# Shaping a minibinder against a DUF192 domain-containing protein

An arginine in a loop is the most distinctive residue of this site, offering a positive charge, hydrogen-bond donors and a long hydrocarbon stem. It belongs to a DUF192 domain-containing protein from Cyanobacteriota, the target of a 65-residue minibinder.

Target sequence: MKHSDDSPVEALRWYPAGQFTGLLLACLLLGCSPSISDASSSAGSSSTPAAPATSQSVTMEAKNAGQRLPLSAQMTVADQVIRLEVARTMEQQEIGLMYRTELAKDQGMVFQFDPPRRTAFWMKNTLIPLDMVFLLKGKVQAIASNVPPCKDDPCPTYGPKALVDQVIELRAGRAFELGLKQGDRIVLQKL

Starting binder: MKYFGIFGGKFSKMPSLEFAIGFIKKNDDEKNFKFDVSKLSEEDKEKLRKYAKERGLNLELIDEQ

The two are predicted to dock like this:
Amino acid sequence: MKHSDDSPVEALRWYPAGQFTGLLLACLLLGCSPSISDASSSAGSSSTPAAPATSQSVTMEAKNAGQRLPLSAQMTVADQVIRLEVARTMEQQEIGLMYRTELAKDQGMVFQFDPPRRTAFWMKNTLIPLDMVFLLKGKVQAIASNVPPCKDDPCPTYGPKALVDQVIELRAGRAFELGLKQGDRIVLQKL
Amino acid sequence: MKYFGIFGGKFSKMPSLEFAIGFIKKNDDEKNFKFDVSKLSEEDKEKLRKYAKERGLNLELIDEQ
Repeated sequence: MKHSDDSPVEALRWYPAGQFTGLLLACLLLGCSPSISDASSSAGSSSTPAAPATSQSVTMEAKNAGQRLPLSAQMTVADQVIRLEVARTMEQQEIGLMYRTELAKDQGMVFQFDPPRRTAFWMKNTLIPLDMVFLLKGKVQAIASNVPPCKDDPCPTYGPKALVDQVIELRAGRAFELGLKQGDRIVLQKL
Repeated sequence: MKYFGIFGGKFSKMPSLEFAIGFIKKNDDEKNFKFDVSKLSEEDKEKLRKYAKERGLNLELIDEQ
């Protein structure tokens, strides 16, 4: 098993999702225009409502809890690219998105399992609501939408009576915004 | 060797007897379960074995340190 685990999924799906004219440059376009607000970057744009207008995402204290993994996979759904942290090891999967105070709408985490198995996910120590998309060989087996945080045992668990080899966690509401439904096919691309 | 009932999501070790029993109940069409029980007390491991035996389930417990 030299090459590990990416082969099964990746070997199967080589859809070239990557042609996005993501021209980062967007950032300099009119940033400086009078709509300063836009120019001022914070652009309030906001508009993009990004959220955080109140981005006062208070970072937790210096004592770090949780993890940050490389964004090393992506998927394209409804012409939108979502970049994913990949949780492959037992430790990475146990931590998952615990303690995160925000998750960008174009980011998420994929949990990978080999061999496929029935899974039970929970939201213990997860501070923001999430969507969970359960996959087998790229096909959506189930979606748990708007799953709420849980801080005290016992925490409810989520997972279908079906074999699963990947689970994608997204910001709550994103699965609906992307039009994802049971039976859809998602292709993940390793970066 | 096959792994059934291994919890893969947020953690891979059974966090409690209640969780393990809940997983068995939720998967009532399965008879074979494999759990990492290194976090459970010996009393809870025995309760889990008894629970499985009473129901004709095949239970494999992993308890590595």

All structures and changes in binding described here are computed, not measured.

At the start, that arginine, target R118, forms a hydrogen bond with binder N27 and a salt bridge with binder D29, while binder D28 pairs with target K161. Binder P15, F19 and F23 together cover target A120, W122 and T157. Each variant is made from the best design so far, the incumbent, and compared with it.

## Variant 1: K2Y and N27H

Both substitutions lie in binder loops, where K2 has no stable partner and N27 hydrogen-bonds to target R118. Predicted affinity falls, and the starting design stays. No reliable pose emerges, so contacts cannot show which substitution is responsible.

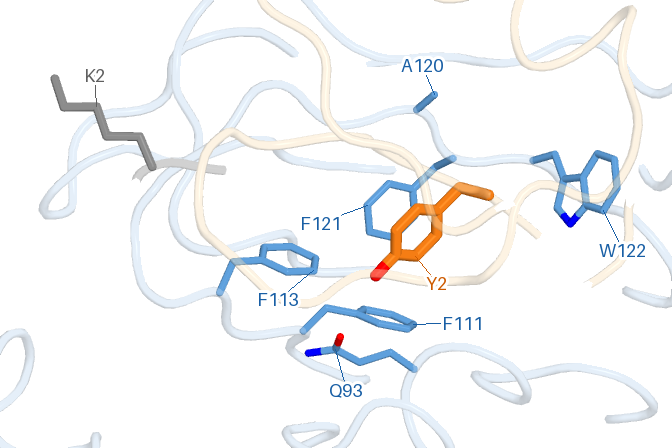
K2Y is overlaid on the earlier pose, with the old side chain gray, the new one orange, and target residues including Q93, F111 and F121 blue. In every panel, a dashed line is a polar contact in that particular model; only those that persist from model to model count as bonds in the text.

## Variant 2: F23Y

F23, in the binder's first helix, rests against target A120. Adding a hydroxyl to its ring is expected to hurt, and the substitution is dropped. The bound arrangement is uncertain, but a polar group may be costly to bury beside alanine.

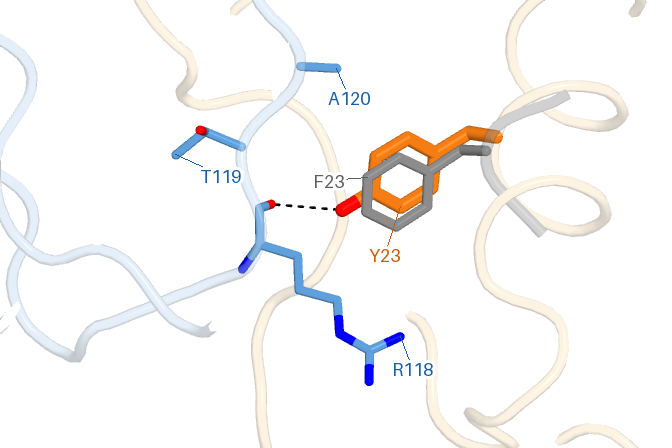
F23Y is shown with target R118, T119 and A120.

## Variant 3: F4T and K39R

Neither of these binder loop residues touches the target consistently. With both replaced, predicted affinity rises, making this the incumbent. In a shifted pose, binder T4 lies against target F113, R39 forms a salt bridge with target E94, and binder K13 meets target M90. The added contacts plausibly explain the gain, though neither substitution is isolated.

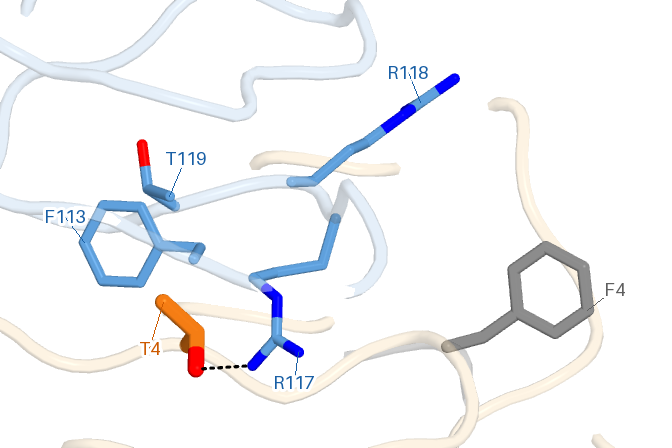
F4T appears near target F113, R117 and T119, with the old binder laid onto the new pose.

## Variant 4: T4I, F19S, F23Y and R39G

In the binder's loops, T4 touches target F113 and R39 pairs with target E94. In its first helix, F19 covers target A120, W122 and T157, and F23 contacts target R118 and A120. Predicted affinity is far lower, and all four substitutions are discarded. The complex cannot be modelled reliably; losing a ring and a salt bridge could both contribute.

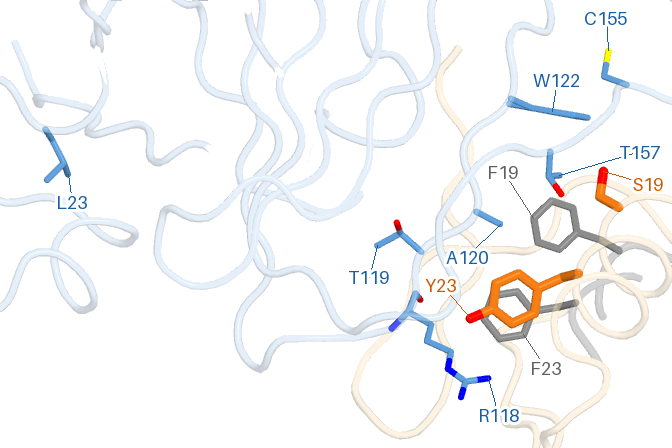
F23Y and F19S are shown with target R118, A120, W122 and T157.

## Variant 5: F19S

Here the only change is to the binder ring spanning target A120, W122 and T157. Predicted affinity falls sharply, so F19 stays. Although no dependable pose results, serine is probably too small and polar to cover this patch. F19S alone could account for much of the previous loss.

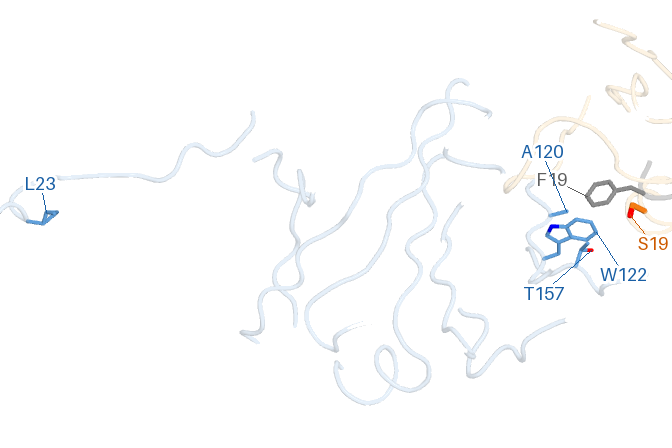
F19S is drawn beside target A120, W122 and T157.

## Variant 6: K2Y, I6L, K26M and N27H

In the incumbent's pose, binder K2 lies against target Q93, F111 and F121. Binder I6 touches target R118, to which N27 hydrogen-bonds, and K26 in the first helix hydrogen-bonds to the backbone of target T157. Predicted affinity is higher, and all four substitutions are carried forward.

The pose moves. Binder Y2 makes a backbone-to-backbone hydrogen bond with target A120 and contacts W122, while L6 only grazes target R118. Binder M26 stretches across target A120, T157, Y158 and G159. Binder H27 both leans on and hydrogen-bonds to target R118, and also bonds to the backbone of T119. Binder M1 gains target Q93, F113 and F121 as K13 leaves target M90.

K2Y and N27H were unfavorable together in the starting design, which suggests that their effect depends on context or is outweighed here. No single substitution can take the credit.

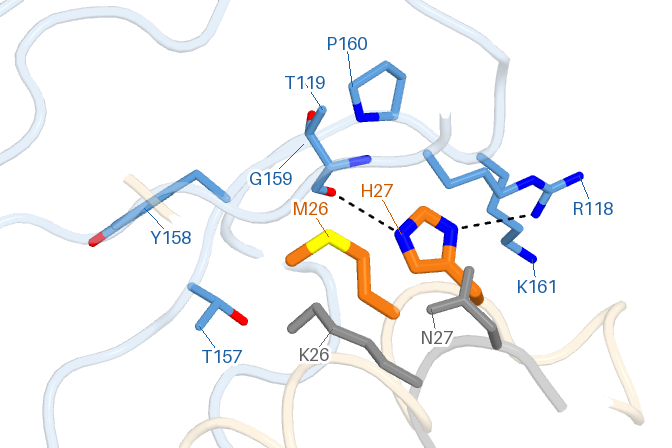
K26M and N27H appear with target R118, T119, T157, Y158 and G159.

## Variant 7: K25L

K25 sits in the binder's first helix without a lasting target contact. Leucine here is expected to hurt greatly and is not kept. L25 also finds no partner, but the pose shifts, and binder M1 trades target Q93, F113 and F121 for E94, M98 and W122. Contacts at position 25 do not explain the loss.

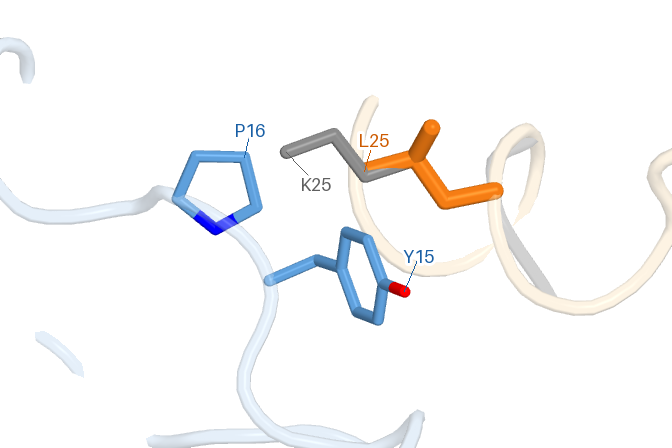
K25L is shown with target Y15 and P16, the old binder laid onto the new pose.

## Variant 8: Y2K and F19D

Binder Y2 bonds to the backbone of target A120 and touches W122, while F19 covers target A120, W122 and T157. Predicted affinity is much lower, and the incumbent stands. No trustworthy pose is found. A charge on this largely nonpolar patch is a likely cause, consistent with F19S, although Y2K may contribute.

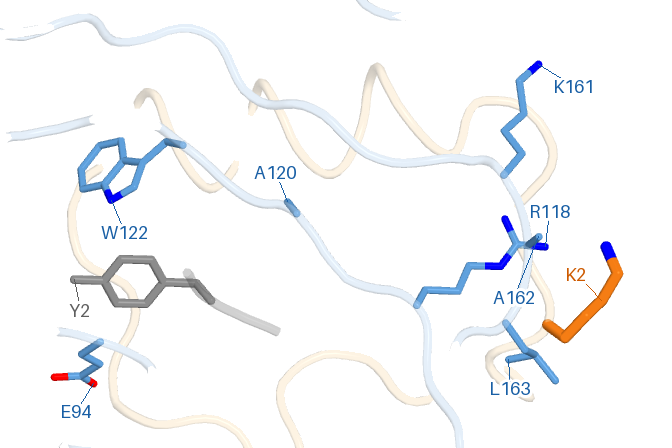
Y2K is overlaid on the earlier pose near target E94, A120 and W122.

## Variant 9: E30R

Binder loop residue E30 lies along target R118 and forms a salt bridge with it. With the charge reversed, predicted affinity falls, and the variant is set aside. R30 still touches R118, but the neighboring positive charges probably repel. The pose also shifts: binder M1 leaves target Q93, F113 and F121 for W122, and Y2 gains target F121.

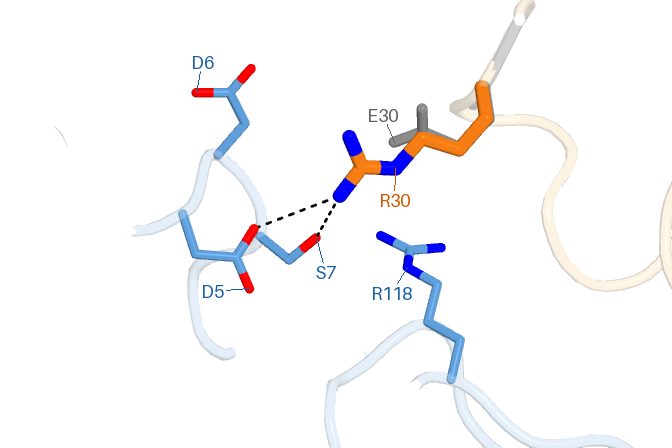
E30R appears with target R118, D5, D6 and S7, the old binder laid onto the new pose.

## Variant 10: D28Y

D28, in the same binder loop, forms a salt bridge with target K161. Predicted affinity falls steeply with tyrosine, so aspartate remains. The binder's placement is unresolved, but losing the charge pair, adding a bulky ring, or both could be responsible.

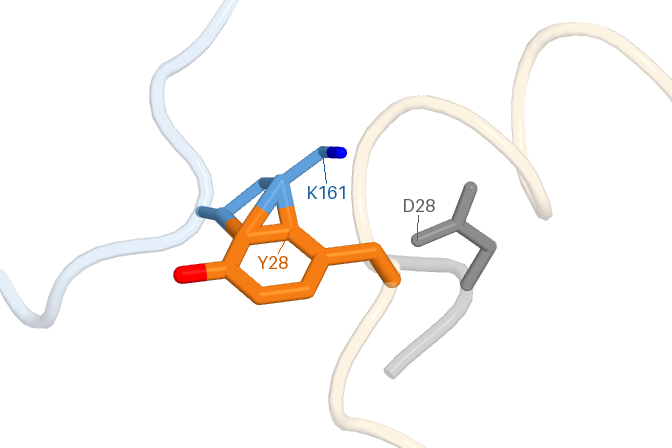
D28Y is shown beside target K161.

## Variant 11: E30M

Methionine replaces the binder glutamate that lies against target R118 and pairs with its charge. Predicted affinity rises, and E30M joins the incumbent. M30 keeps the packing without the salt bridge. As the pose adjusts, binder Y3 gains target Q93, M1 loses target F113, and binder K10 loses target M90.

Taken with E30R, this suggests that position 30 benefits from nonpolar contact with the arginine and suffers from like charge. Binder D29 may already supply enough negative charge.

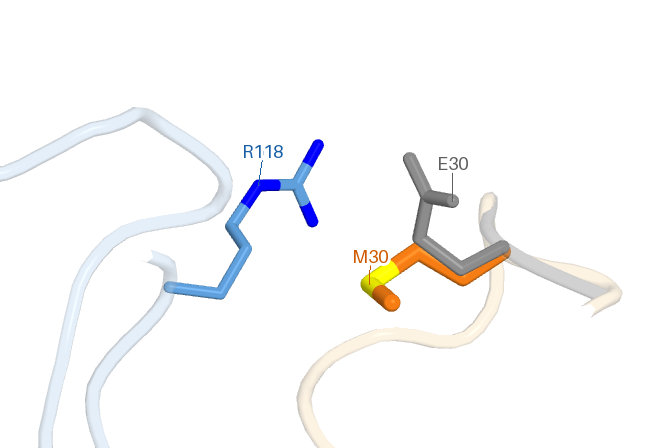
E30M is drawn with target R118.

## Variant 12: F7V

Binder loop residue F7 rests on target R88, T89 and Q93. Predicted affinity is essentially unchanged with valine, and the incumbent keeps F7. In the shifted pose, V7 reaches only target T89, and binder Y3 no longer packs against target Q93. The ring's extra contacts apparently add little.

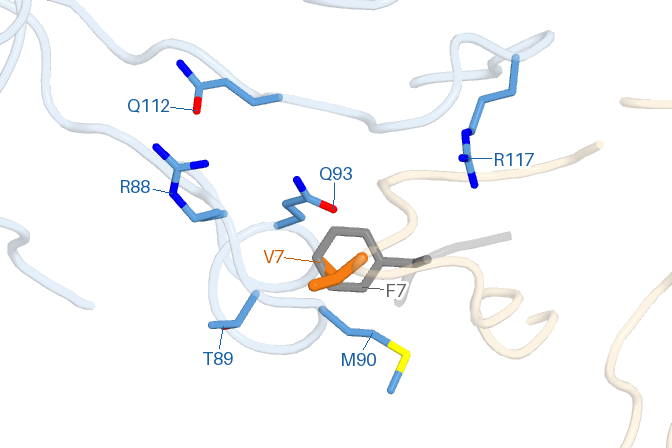
F7V appears with target R88, T89 and Q93.

## Variant 13: Y3R and F23W

Binder loop residue Y3 hydrogen-bonds to target Q93 and nestles among Q93, F113, R117 and T119. Binder F23 contacts target R118, T119 and A120. The pair of substitutions is expected to hurt severely, and neither is retained. With no credible pose, the cause is open: R3 might repel target R117, or W23 might be too large.

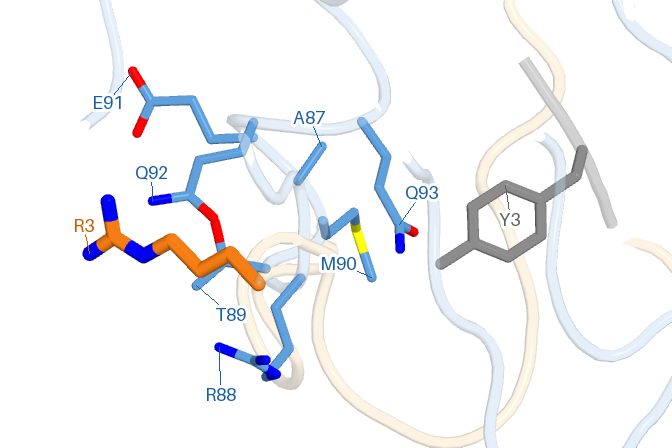
Y3R is overlaid on the earlier pose near target R88, T89, M90 and Q93.

## Variant 14: G22S

G22, in the binder's first helix, only brushes target T157. Predicted affinity is higher with serine, giving a new incumbent. S22 hydrogen-bonds to T157, and this small polar addition probably explains the gain. Elsewhere, binder R39 comes close to the like charge of target K63.

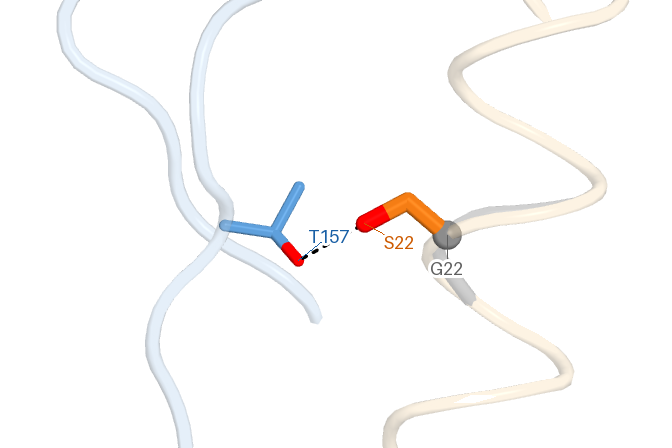
G22S is shown with target T157, the old binder laid onto the new pose.

## Variant 15: L6E, S12I, M26S and R39H

In the binder's loops, L6 has a backbone hydrogen bond with target R117, S12 grazes target M90, and R39 pairs with target E94 near K63. Helical M26 covers target A120 and T157 through G159. Predicted affinity is far lower, and the incumbent holds.

E6 keeps the backbone bond and I12 settles against target M90, but S26 scarcely reaches target T157 and K161, and H39 has no stable partner. The lost methionine packing and salt bridge are plausible causes that cannot be separated.

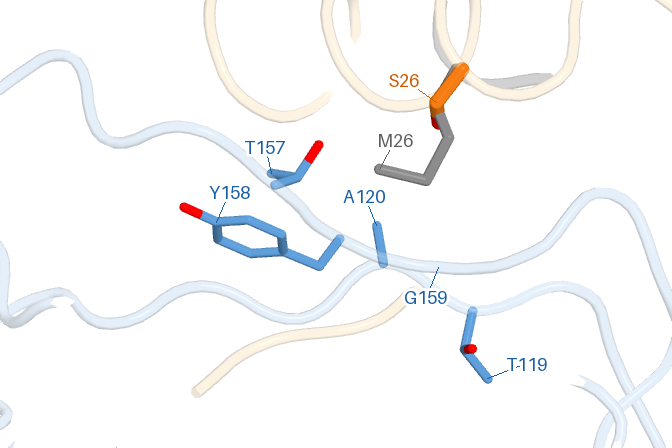
M26S appears with target A120, T157, Y158 and G159.

## Variant 16: Y51Q

Y51, in the binder's second helix, makes no persistent target contact. Predicted affinity stays about level, and the substitution is not adopted. The pose shifts, but Q51 also lacks a partner, as expected for a position outside the interface.

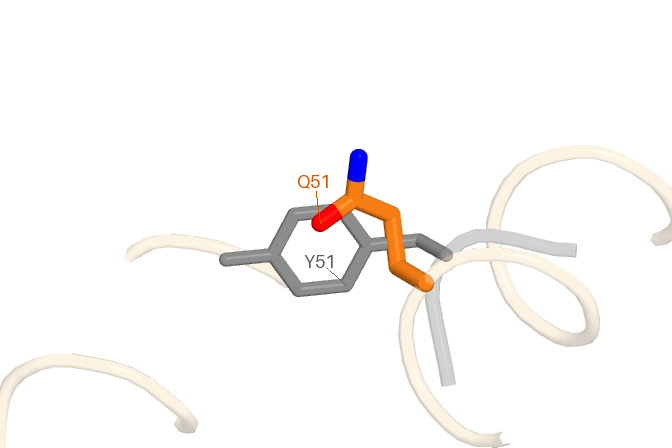
Y51Q is shown with no target residue close enough to draw.

## The final design and what the target favors

Variant 14 is the best design overall, carrying K2Y, F4T, I6L, G22S, K26M, N27H, E30M and K39R. Its interface is confidently modelled, and its predicted affinity is far higher than that of the start.

Final binder: MYYTGLFGGKFSKMPSLEFAISFIKMHDDMKNFKFDVSRLSEEDKEKLRKYAKERGLNLELIDEQ

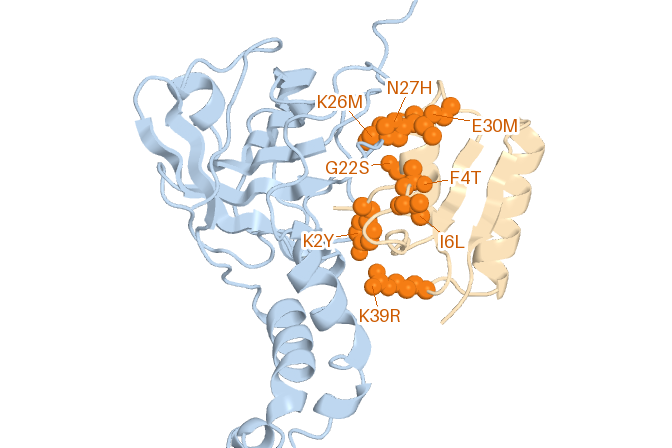
The final complex shows the target in pale blue and the binder in pale orange, with side chains that differ from the start as orange spheres.

The predictions favor a hydrophobic face on the binder's first helix: phenylalanine at 19 over target A120, W122 and T157, phenylalanine at 23, and methionine at 26, with serine at 22 hydrogen-bonding to target T157. In the following loop, they favor aspartate at 28 opposite target K161, and histidine at 27, aspartate at 29 and methionine at 30 around target R118.

Binder M1, Y2 and Y3 cover the target's aromatic residues, and R39 pairs with target E94. Support is most direct at binder positions 19, 22, 23, 28 and 30; the rest comes from grouped substitutions or contacts alone.

The predictions argue against a small polar or charged residue at binder position 19, tyrosine at 23 or 28, a positive charge at 30 and, for unclear reasons, leucine at 25.